# Recognition of a bacterial peroxiredoxin by a nanobody

The target was a bacterial thioredoxin-dependent peroxiredoxin: MAISLKEGDKAIDFTLPVSENESVSLKDFKGKNVILYFYPKDNTPGCTTQAKNFRDHMLKFKELNTEIIGVSKDDLKSHGKFSGEHCLPFRIASDYESDVCEQYGVWEQKSFMGRKYMGITRSTFLIDKEGTIRKIWPEVSVKTHIDEVLKEIKKL

The starting binder was a nanobody (VHH): QVQLVESGGGSVQAGGSLRLSCAASGTDLDDLQMGWFRQAPGKEREGVAALPPDYDLIYYADSVKGRFTVSLDNAKNTVYLQMNSLKPEDTALYYCAAAKPSTTDVSGVKGFAYWGQGTQVTVSA

Modelled complex:
Amino acid sequence: MAISLKEGDKAIDFTLPVSENESVSLKDFKGKNVILYFYPKDNTPGCTTQAKNFRDHMLKFKELNTEIIGVSKDDLKSHGKFSGEHCLPFRIASDYESDVCEQYGVWEQKSFMGRKYMGITRSTFLIDKEGTIRKIWPEVSVKTHIDEVLKEIKKL
Amino acid sequence: QVQLVESGGGSVQAGGSLRLSCAASGTDLDDLQMGWFRQAPGKEREGVAALPPDYDLIYYADSVKGRFTVSLDNAKNTVYLQMNSLKPEDTALYYCAAAKPSTTDVSGVKGFAYWGQGTQVTVSA
């Protein structure tokens, strides 16, 4: 993992498209906690399960004054299909034409069966109402992640 | 801990088809990178087909491209190997294998931490 950000650092601001007509910037969420999560690829099993888990707990996140932003390198067409097919009530932003994943240190060289490729390591950043990083999960285990995230938000 | 159970092996004449199944059970199954390996008598274990569930990078050995198809049923945590146009040289013990999700190198036999016991495939001329 090449993440150089630490707990206590200010989160890196960005502006990324969420649709053809809408973009999101991290600074727009001052006054709310933010779960900023990076995932490898739309419509793969782990990424689908993670997104559904966030969806299925949205009431709890809202009660905790917390917004969720997912980020991947997929384009907007892919995100639109992924979000629509699973009724995702939170924003997923496209880093297809930008370098936010690189800035957060989650875009890494990987190898699979002798082939080298670049990919996102599944990571989550808990950002408080002032834009300060309070917890980093540098390599997420999907099964336990929602409970871990809710637990950390309650400490804020 | 991951447990892998293969099924679907057997004997078939050249030109025939078989479908192997590998059911995964245990904890932390959502991000497993799963694949099929084989070992013929007197040969080293070799990769046949594999896919990581979170990446759209499907591996096939050159000797099986166009004849074998790997697929995943995420709801059942089961990986399949559809083997068509079988040849006598496909005769081998076929193993299902899995690697934990990682940011590090997952290459060949050494990268896979979990293995099944294998299912025999025999292709007669």
């Amino acid at each position: 993992m090449a993440i150089s950000l630490k707990e206590g650092d200010k989160a890196i601001d960005f502006t990324l498209p969420v649709s053809e007509n809408e973009s999101v910037s991290l600074k727009d969420f001052k006054g709310k906690n933010v779960i900023l999560y990076f995932y490898p690829k739309d419509n793969t099993p782990g990424c689908t399960t993670q997104a559904k888990n966030f969806r299925d707990h949205m009431l709890k996140f809202k009660e905790l004054n917390t917004e969720i932003i997912g980020v991947s390198k997929d384009d907007l067409k892919s995100h639109g299909k992924f979000s629509g097919e699973h009724c995702l009530p939170f924003r997923i932003a496209s880093d297809y034409e930008s370098d936010v994943c690189e800035q957060y240190g989650v875009w890494e060289q990987k190898s699979f069966m002798g082939r080298k490729y670049m990919g996102i390591t599944r990571s989550t950043f808990l950002i408080d109402k002032e834009g300060t990083i309070r917890k980093i999960w540098p390599e997420v285990s999907v099964k336990t992640h929602i409970d871990e995230v809710l637990k950390e938000i309650k400490k804020l | 801990q991951v447990q892998l159970v293969e099924s679907g092996g057997g004997s078939v004449q050249a030109g025939g088809s078989l479908r192997l199944s590998c059911a995964a059970s245990g904890t932390d199954l959502d991000d497993l990178q799963m694949g099929w390996f084989r070992q013929a008598p007197g040969k080293e274990r070799e990769g046949v087909a594999a896919l990581p569930p979170d990446y759209d990078l499907i591996y096939y050995a050159d000797s099986v491209k166009g004849r074998f198809t790997v697929s995943l049923d995420n709801a059942k945590n089961t990986v399949y190997l559809q083997m068509n146009s079988l040849k006598p040289e496909d005769t081998a013990l076929y193993y299902c294998a899995a690697a934990k999700p990682s940011t590090t190198d997952v290459s060949g036999v050494k990268g896979f931490a979990y293995w099944g016991q294998g299912t025999q495939v025999t292709v007669s001329a």

The site had two main parts. In one, target Pro40, Lys41 and Thr44 led into a helix bearing Pro45, Gly46 and Cys47, with Arg122 and the Glu139–Lys143 segment nearby. In the other, a pair of target strands and their connecting turn presented Phe112, Met113, Arg115 and Tyr117. The nanobody's CDR2 loop spanned both, flanked by CDR1 and CDR3.

All structures and binding outcomes here were predictions, with no affinity measurements behind them. Residues are numbered sequentially along each chain, without an antibody numbering scheme. Every mutation was made in the binder, on the best design so far, called the current lead.

## CDR2 and its flanking loops

The first mutant combined Pro53→Tyr in CDR2 with Ser102→Thr in CDR3, and its predicted binding was on a par with the starting design. Pro53 had only grazed target Thr44 and Pro45, whereas the longer tyrosine packed against target Arg122 and hydrogen-bonded to it. Thr102, like the serine, scarcely reached target Glu139. The added hydrogen bond brought no evident benefit, and neither mutation was kept.

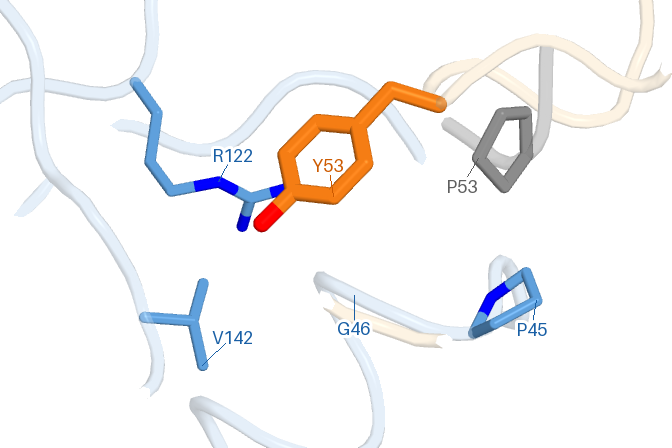
Pro53→Tyr near target Pro45, Gly46, Arg122 and Val142, with the old side chain in gray, the new one in orange and target residues in blue. Here and below, any dashes link polar atoms that lie close in one sampled model; some don't hold up in repeat predictions, and the text doesn't count them.

Asp31→Gln in CDR1 and Phe112→Tyr in CDR3, placed together in the current lead, shifted predicted binding unfavorably. Asp31 had lain at the fringe of target Arg122, Val140 and Val142, while the binder's Phe112 had packed on target Met113. Removing a negative charge near an arginine may have been costly, but the mutant had no reliable pose from which to judge either mutation.

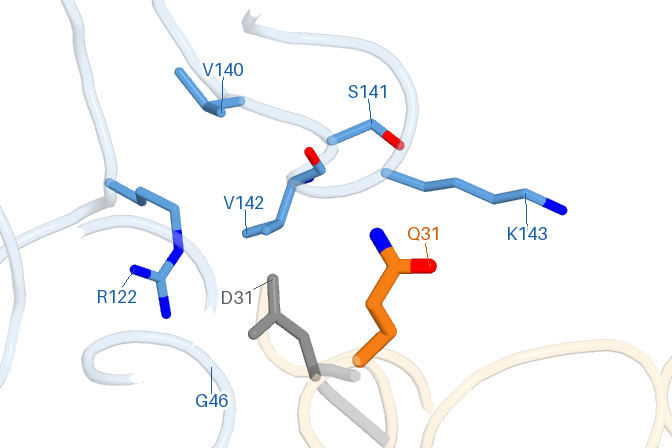
Asp31→Gln, overlaid on the earlier design's pose, near target Arg122, Val140 and Val142.

With Tyr55→Thr and Ile58→Leu in CDR2, affinity probably stayed level with the current lead. Tyr55 had packed on target Tyr117, which the smaller threonine merely brushed, along with target Lys41 and Thr44. Leu58 lost the isoleucine's faint contact with target Arg115. At this stage the aromatic ring at 55 appeared to contribute little, and the starting design remained the lead.

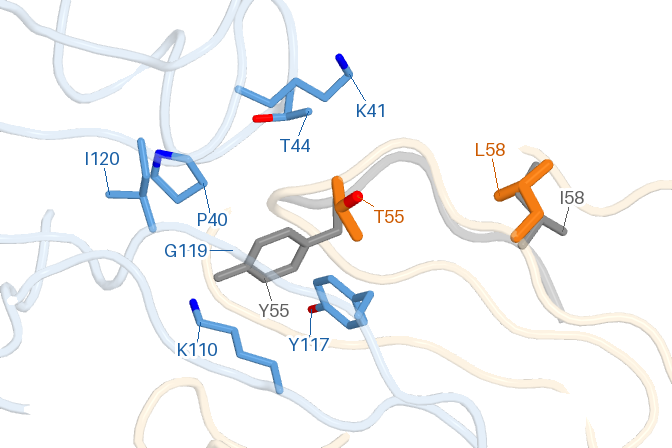
Tyr55→Thr and Ile58→Leu, with target Lys41, Thr44 and Tyr117 among the residues shown.

When the binder took on Pro52→Leu in CDR2 and Thr104→Tyr in CDR3, its predicted engagement with the target was greatly enhanced. Pro52 had packed on target Phe112, and leucine reached both that ring and target Tyr117, a natural setting for a branched hydrocarbon. Tyr104 made no persistent contact, where threonine had grazed target Ser111.

Elsewhere, binder Asp54 gained packing on target Thr44 and Gly46, and binder Tyr55 on target Gly119, although binder Asp105 lost its hydrogen bond to target Ser111. A better seated CDR2 was a plausible explanation, but the two mutations were not tested separately. Both were carried forward in the new lead.

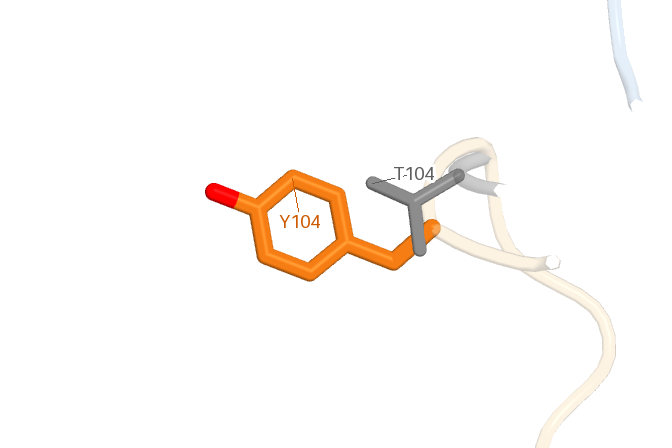
Thr104→Tyr, with no target residue close enough to be drawn.

## Around target Phe112 and Pro45

For the mutant pairing Pro53→Tyr with Tyr59→Leu, both in CDR2, predicted affinity fell far below the current lead. Tyr53 packed on target Pro45, as the proline now did. Tyr59 had covered target Phe112, Met113 and Arg115, whereas leucine met Phe112 and Tyr117. The pose shifted, and binder Phe37 and Ala50 also lost target Met113. A new salt bridge from binder Asp62 to target Arg115 apparently could not make up for the disturbed packing.

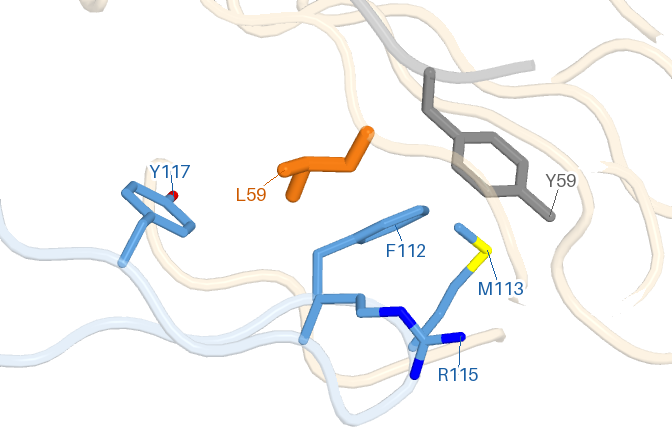
Tyr59→Leu beside target Phe112, Met113, Arg115 and Tyr117.

Binding was next computed for Gln33→Asn in CDR1 with Asp56→Gly in CDR2, and the result was a loss relative to the current lead. Asn33 still packed on target Phe112, but glycine gave up the aspartate's packing on target Lys41. Binder Leu57 and Tyr59 also slipped off target Phe112 as CDR3 residues moved onto it. Losing an acid beside a lysine and loosening the loop could both have contributed, as could the shorter side chain at 33.

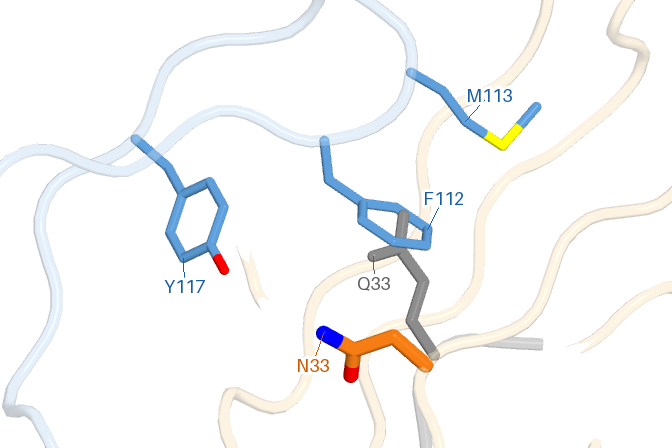
Gln33→Asn near target Phe112, Met113 and Tyr117.

Pro53→His, placed alone in the current lead, shifted predicted binding sharply for the worse. Histidine still packed on target Pro45, but neighboring Asp54 traded its packing on target Thr44 and Gly46 for Pro40, and binder Gln33 lost target Phe112. Proline restricts the backbone and may have held Asp54 in position. Since a tyrosine at 53 had been tolerated in the starting design, that role seemed to depend on the surrounding sequence.

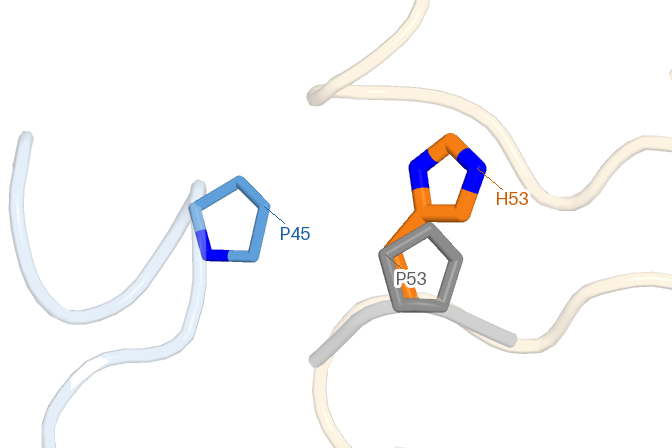
Pro53→His beside target Pro45.

The affinity of the mutant carrying Gln33→Asn and the reversion Leu52→Pro probably sank far below the current lead. Gln33 had rested on target Phe112, and Leu52 on both Phe112 and Tyr117. No dependable pose emerged with the two shortened. The drop exceeded that of the earlier Asn33 mutant, which was consistent with a role for Leu52 without isolating it.

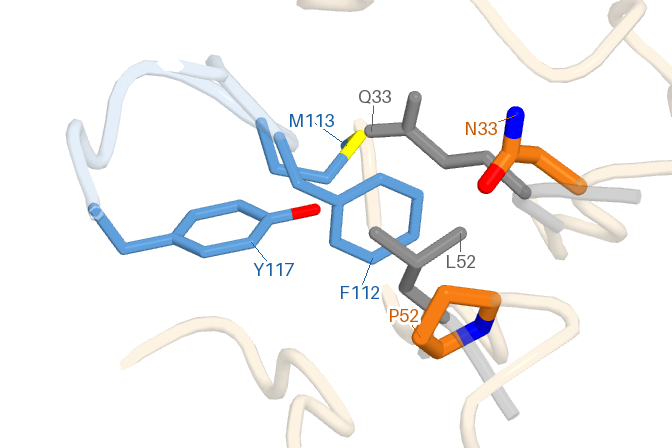
Gln33→Asn and Leu52→Pro near target Phe112, Met113 and Tyr117.

## The charged and aromatic contacts of CDR2

With Asp31→Asn and Asp54→Pro, the binder's engagement was expected to be severely impaired. In the lead, both aspartates formed salt bridges with target Arg122. Asp54 also packed on target Thr44, Gly46 and Cys47 and hydrogen-bonded to the Gly46 backbone. The start of a helix exposes backbone NH groups, which suit a carboxylate.

Pro54 could offer none of this polar chemistry and packed only on target Pro40. Asn31 hydrogen-bonded to target Arg122 and the Val140 backbone, but carried no charge. New hydrogen bonds from binder Asp28 to target Ser141 and Val142 did not appear to compensate.

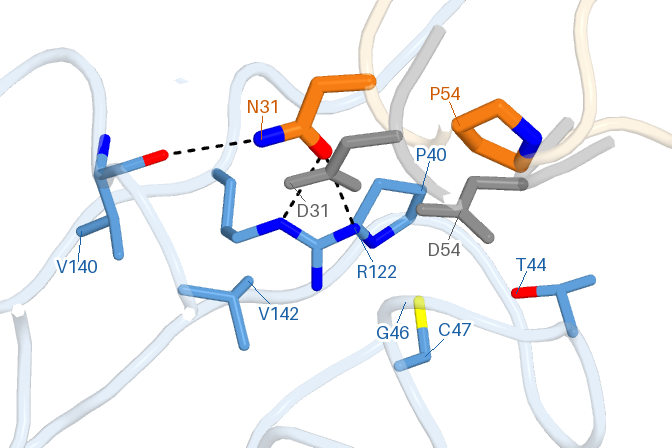
Asp54→Pro and Asp31→Asn near target Thr44, Gly46, Cys47, Arg122 and Val140.

For Leu52→Asn with Tyr59→Glu, predicted affinity relative to the current lead fell steeply. Asn52 kept target Phe112 but lost Tyr117. Glu59 retained the tyrosine's partners and added a salt bridge to target Arg115, yet the binder's Phe37 and Phe112 both lost target Met113. Burying polar groups against a greasy surface means stripping away their water, a cost that probably outweighed the new ion pair.

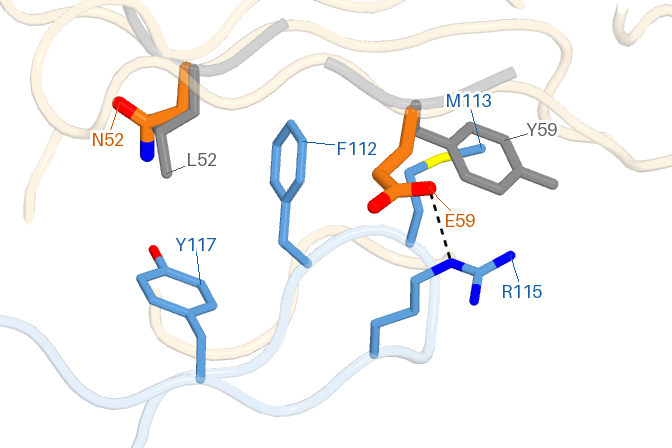
Tyr59→Glu and Leu52→Asn beside target Phe112, Met113, Arg115 and Tyr117.

The Tyr55→Lys, Leu57→Glu mutant showed a large loss in computed binding against the current lead. Tyr55 was more deeply engaged than at the start, packing on target Pro40, Lys110, Tyr117, Gly119 and Ile120 and hydrogen-bonding to the Ile120 backbone. Leu57 lay on target Phe112 and Tyr117. Charged side chains were presumably poor substitutes in these largely nonpolar contacts, although the mutant gave no trustworthy pose to show it.

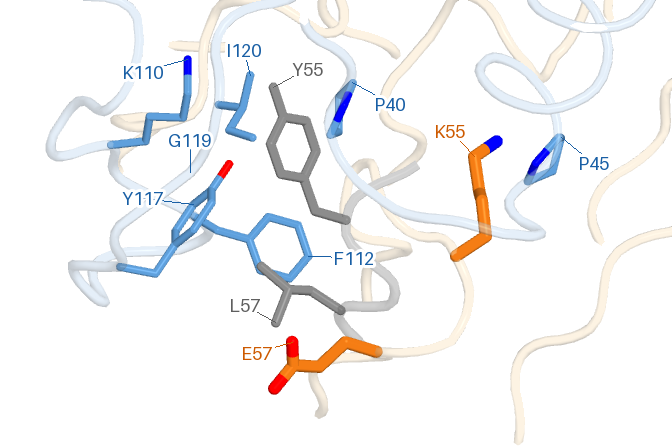
Tyr55→Lys and Leu57→Glu, overlaid on the earlier design's pose, near target Pro40, Lys110, Phe112, Tyr117 and Ile120.

Tyr59→Ile, introduced alone, moved predicted binding far below that of the current lead. Isoleucine packed on target Phe112, Arg115 and Tyr117 but missed Met113, which also lost binder Phe37 and Ala50. The pattern echoed the Leu59 mutant, this time with no second mutation. Hydrophobicity alone seemed insufficient, and the tyrosine's long, flat side chain probably helped enclose the methionine.

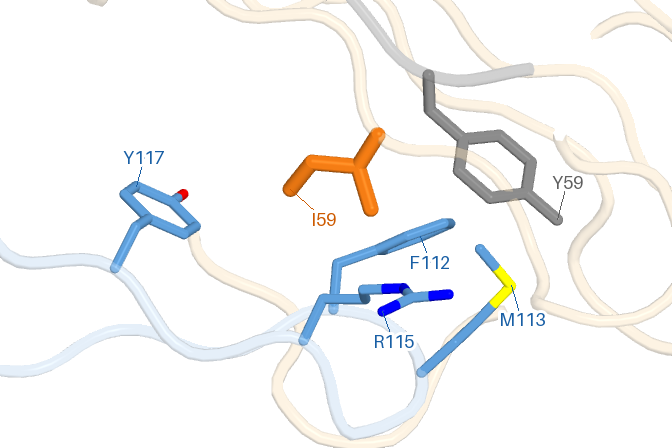
Tyr59→Ile beside target Phe112, Met113, Arg115 and Tyr117.

## CDR3, CDR1 and the edges of the site

With Val106→Thr and Phe112→Tyr, both in CDR3, affinity probably rose above the current lead. Thr106 lightly touched target Ser111, as valine had, and also Gly114. Binder Tyr112 preserved the aromatic packing on target Met113. Farther away, binder Asp30 gained a hydrogen bond to target Ser141 and packing on Val142, and binder Asp54 gained target Pro45.

Each mutation added a hydroxyl, but the local contacts did not explain the gain. Tyr112 had earlier accompanied Gln31 in a mutant predicted to bind worse, so its effect could not be read apart from its partner. Thr106 and Tyr112 both entered the lead.

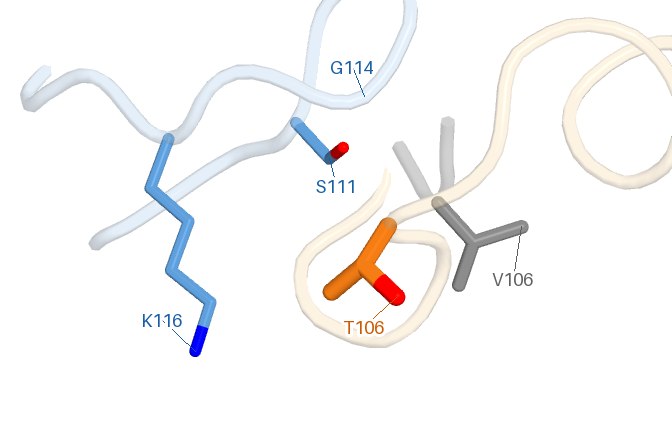
Val106→Thr near target Ser111, Gly114 and Lys116, with the old binder overlaid on the new pose.

When the binder took on Asp30→Ile and Gln33→Asn in CDR1, its predicted engagement was impaired. Asp30 had hydrogen-bonded to target Ser141 and the Val142 backbone. Isoleucine, whose side chain cannot hydrogen-bond, packed on target Pro45 and Gly46 instead. Asn33 lost steady contact with target Phe112, and the salt bridge from binder Asp31 to target Arg122 disappeared. Every Asn33 mutant had now fared worse than its lead, though always with another mutation present.

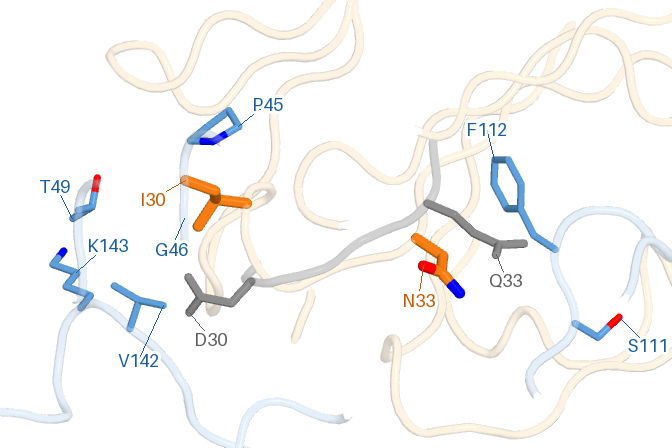
Asp30→Ile and Gln33→Asn near target Pro45, Gly46, Phe112 and Val142.

For Pro53→Arg with Asp54→Gly, computed affinity fell far short of the current lead. Arg53 maintained packing on target Pro45. Gly54 only skimmed target Lys41 and Thr44, abandoning the aspartate's hydrogen bonds to target Thr44 and the Gly46 and Cys47 backbone, as well as its salt bridge with Arg122. The pair removed an anchor, a backbone restraint and a favorable charge at once, any of which might have mattered.

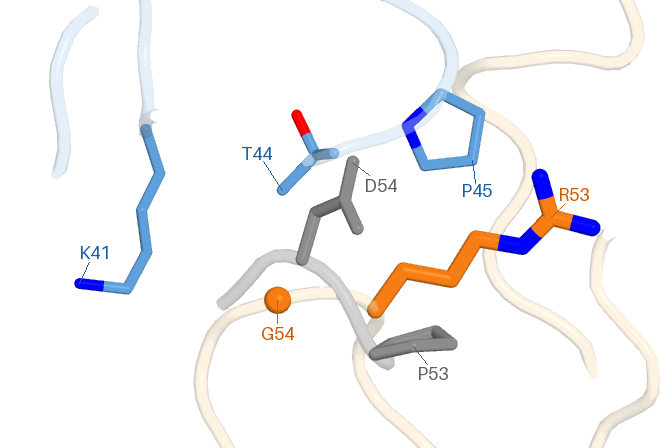
Asp54→Gly and Pro53→Arg near target Lys41, Thr44 and Pro45, with the old binder overlaid on the new pose.

Tyr59→Val was examined alone, and the predicted result was a large loss relative to the current lead. Valine packed on target Phe112 and Arg115 but, like leucine and isoleucine, missed Met113. The pose shifted, and CDR1 lost contacts with target Ser141, Val142 and Arg122. The shape of the side chain at 59 thus seemed to influence the seating of the whole nanobody.

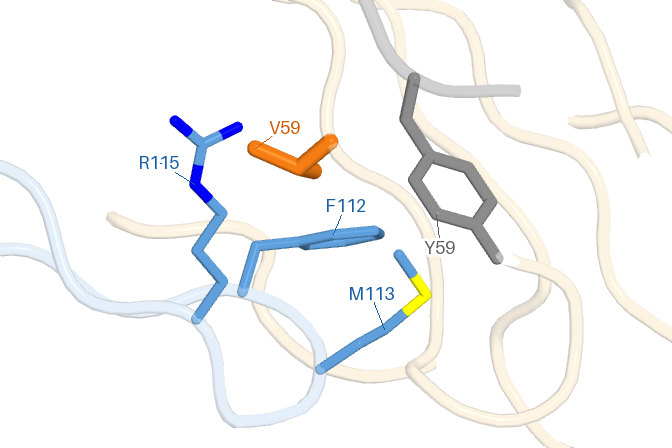
Tyr59→Val beside target Phe112, Met113 and Arg115.

Ala113→Asp, placed in CDR3 of the current lead, shifted predicted binding favorably. Neither residue made steady contact with the target. Binder Asp30 moved from target Ser141 and Val142 to Pro45 and Gly46, forming a backbone-to-backbone hydrogen bond with the glycine, while binder Asp31 lost its salt bridge to target Arg122. The effect was presumably indirect, perhaps through loop shape or attraction to the site's basic residues, but the contacts did not establish a cause. The mutation was kept.

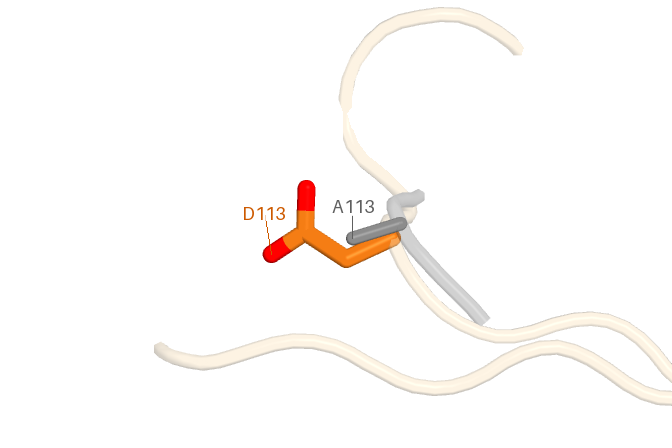
Ala113→Asp, with the old binder overlaid on the new pose and no target residue close enough to be drawn.

## The assembled interface

The best design carried Pro52→Leu, Thr104→Tyr, Val106→Thr, Phe112→Tyr and Ala113→Asp. It was predicted to bind far better than the starting nanobody, with a confidently modelled interface.

Its sequence was: QVQLVESGGGSVQAGGSLRLSCAASGTDLDDLQMGWFRQAPGKEREGVAALLPDYDLIYYADSVKGRFTVSLDNAKNTVYLQMNSLKPEDTALYYCAAAKPSTYDTSGVKGYDYWGQGTQVTVSA

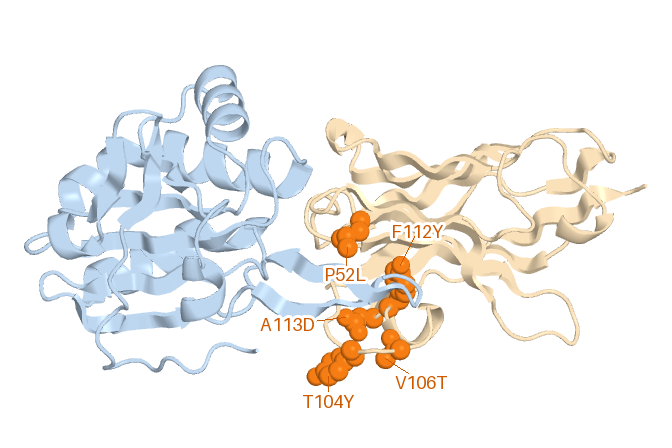
The final complex, with the target in pale blue, the binder in pale orange and side chains that differ from the start as orange spheres.

## What this target wants from a binder

The predictions favored nonpolar and aromatic cover for target Phe112, Met113 and Tyr117. Binder Leu52 and Leu57 lay across the two rings, with Gln33 also on target Phe112, while Phe37, Ala50, Tyr59 and Tyr112 surrounded the methionine. Tyr59 had the firmest support, since isoleucine and valine each caused a large predicted loss alone. Binder Tyr55 added packing and a hydrogen bond to the target Ile120 backbone.

At the start of the target helix, the predictions favored a short acid, binder Asp54, engaging target Thr44, Gly46 and Arg122, with a rigid Pro53 beside it. Binder Asp30, Asp31 and Asp56 supplied polar contacts around it, the last pairing with target Lys41. CDR3 accommodated Tyr104, Thr106 and Asp113, although direct contacts did not account for their roles.

The changes to avoid were aliphatic replacements for Tyr59 and histidine at 53. On the evidence of paired mutations, so were polar or charged groups in the hydrophobic patch, a shorter side chain at 33 and removal of the CDR1 and CDR2 aspartates. A new salt bridge or hydrogen bond was no assurance of better predicted binding, particularly when it came at the expense of existing packing.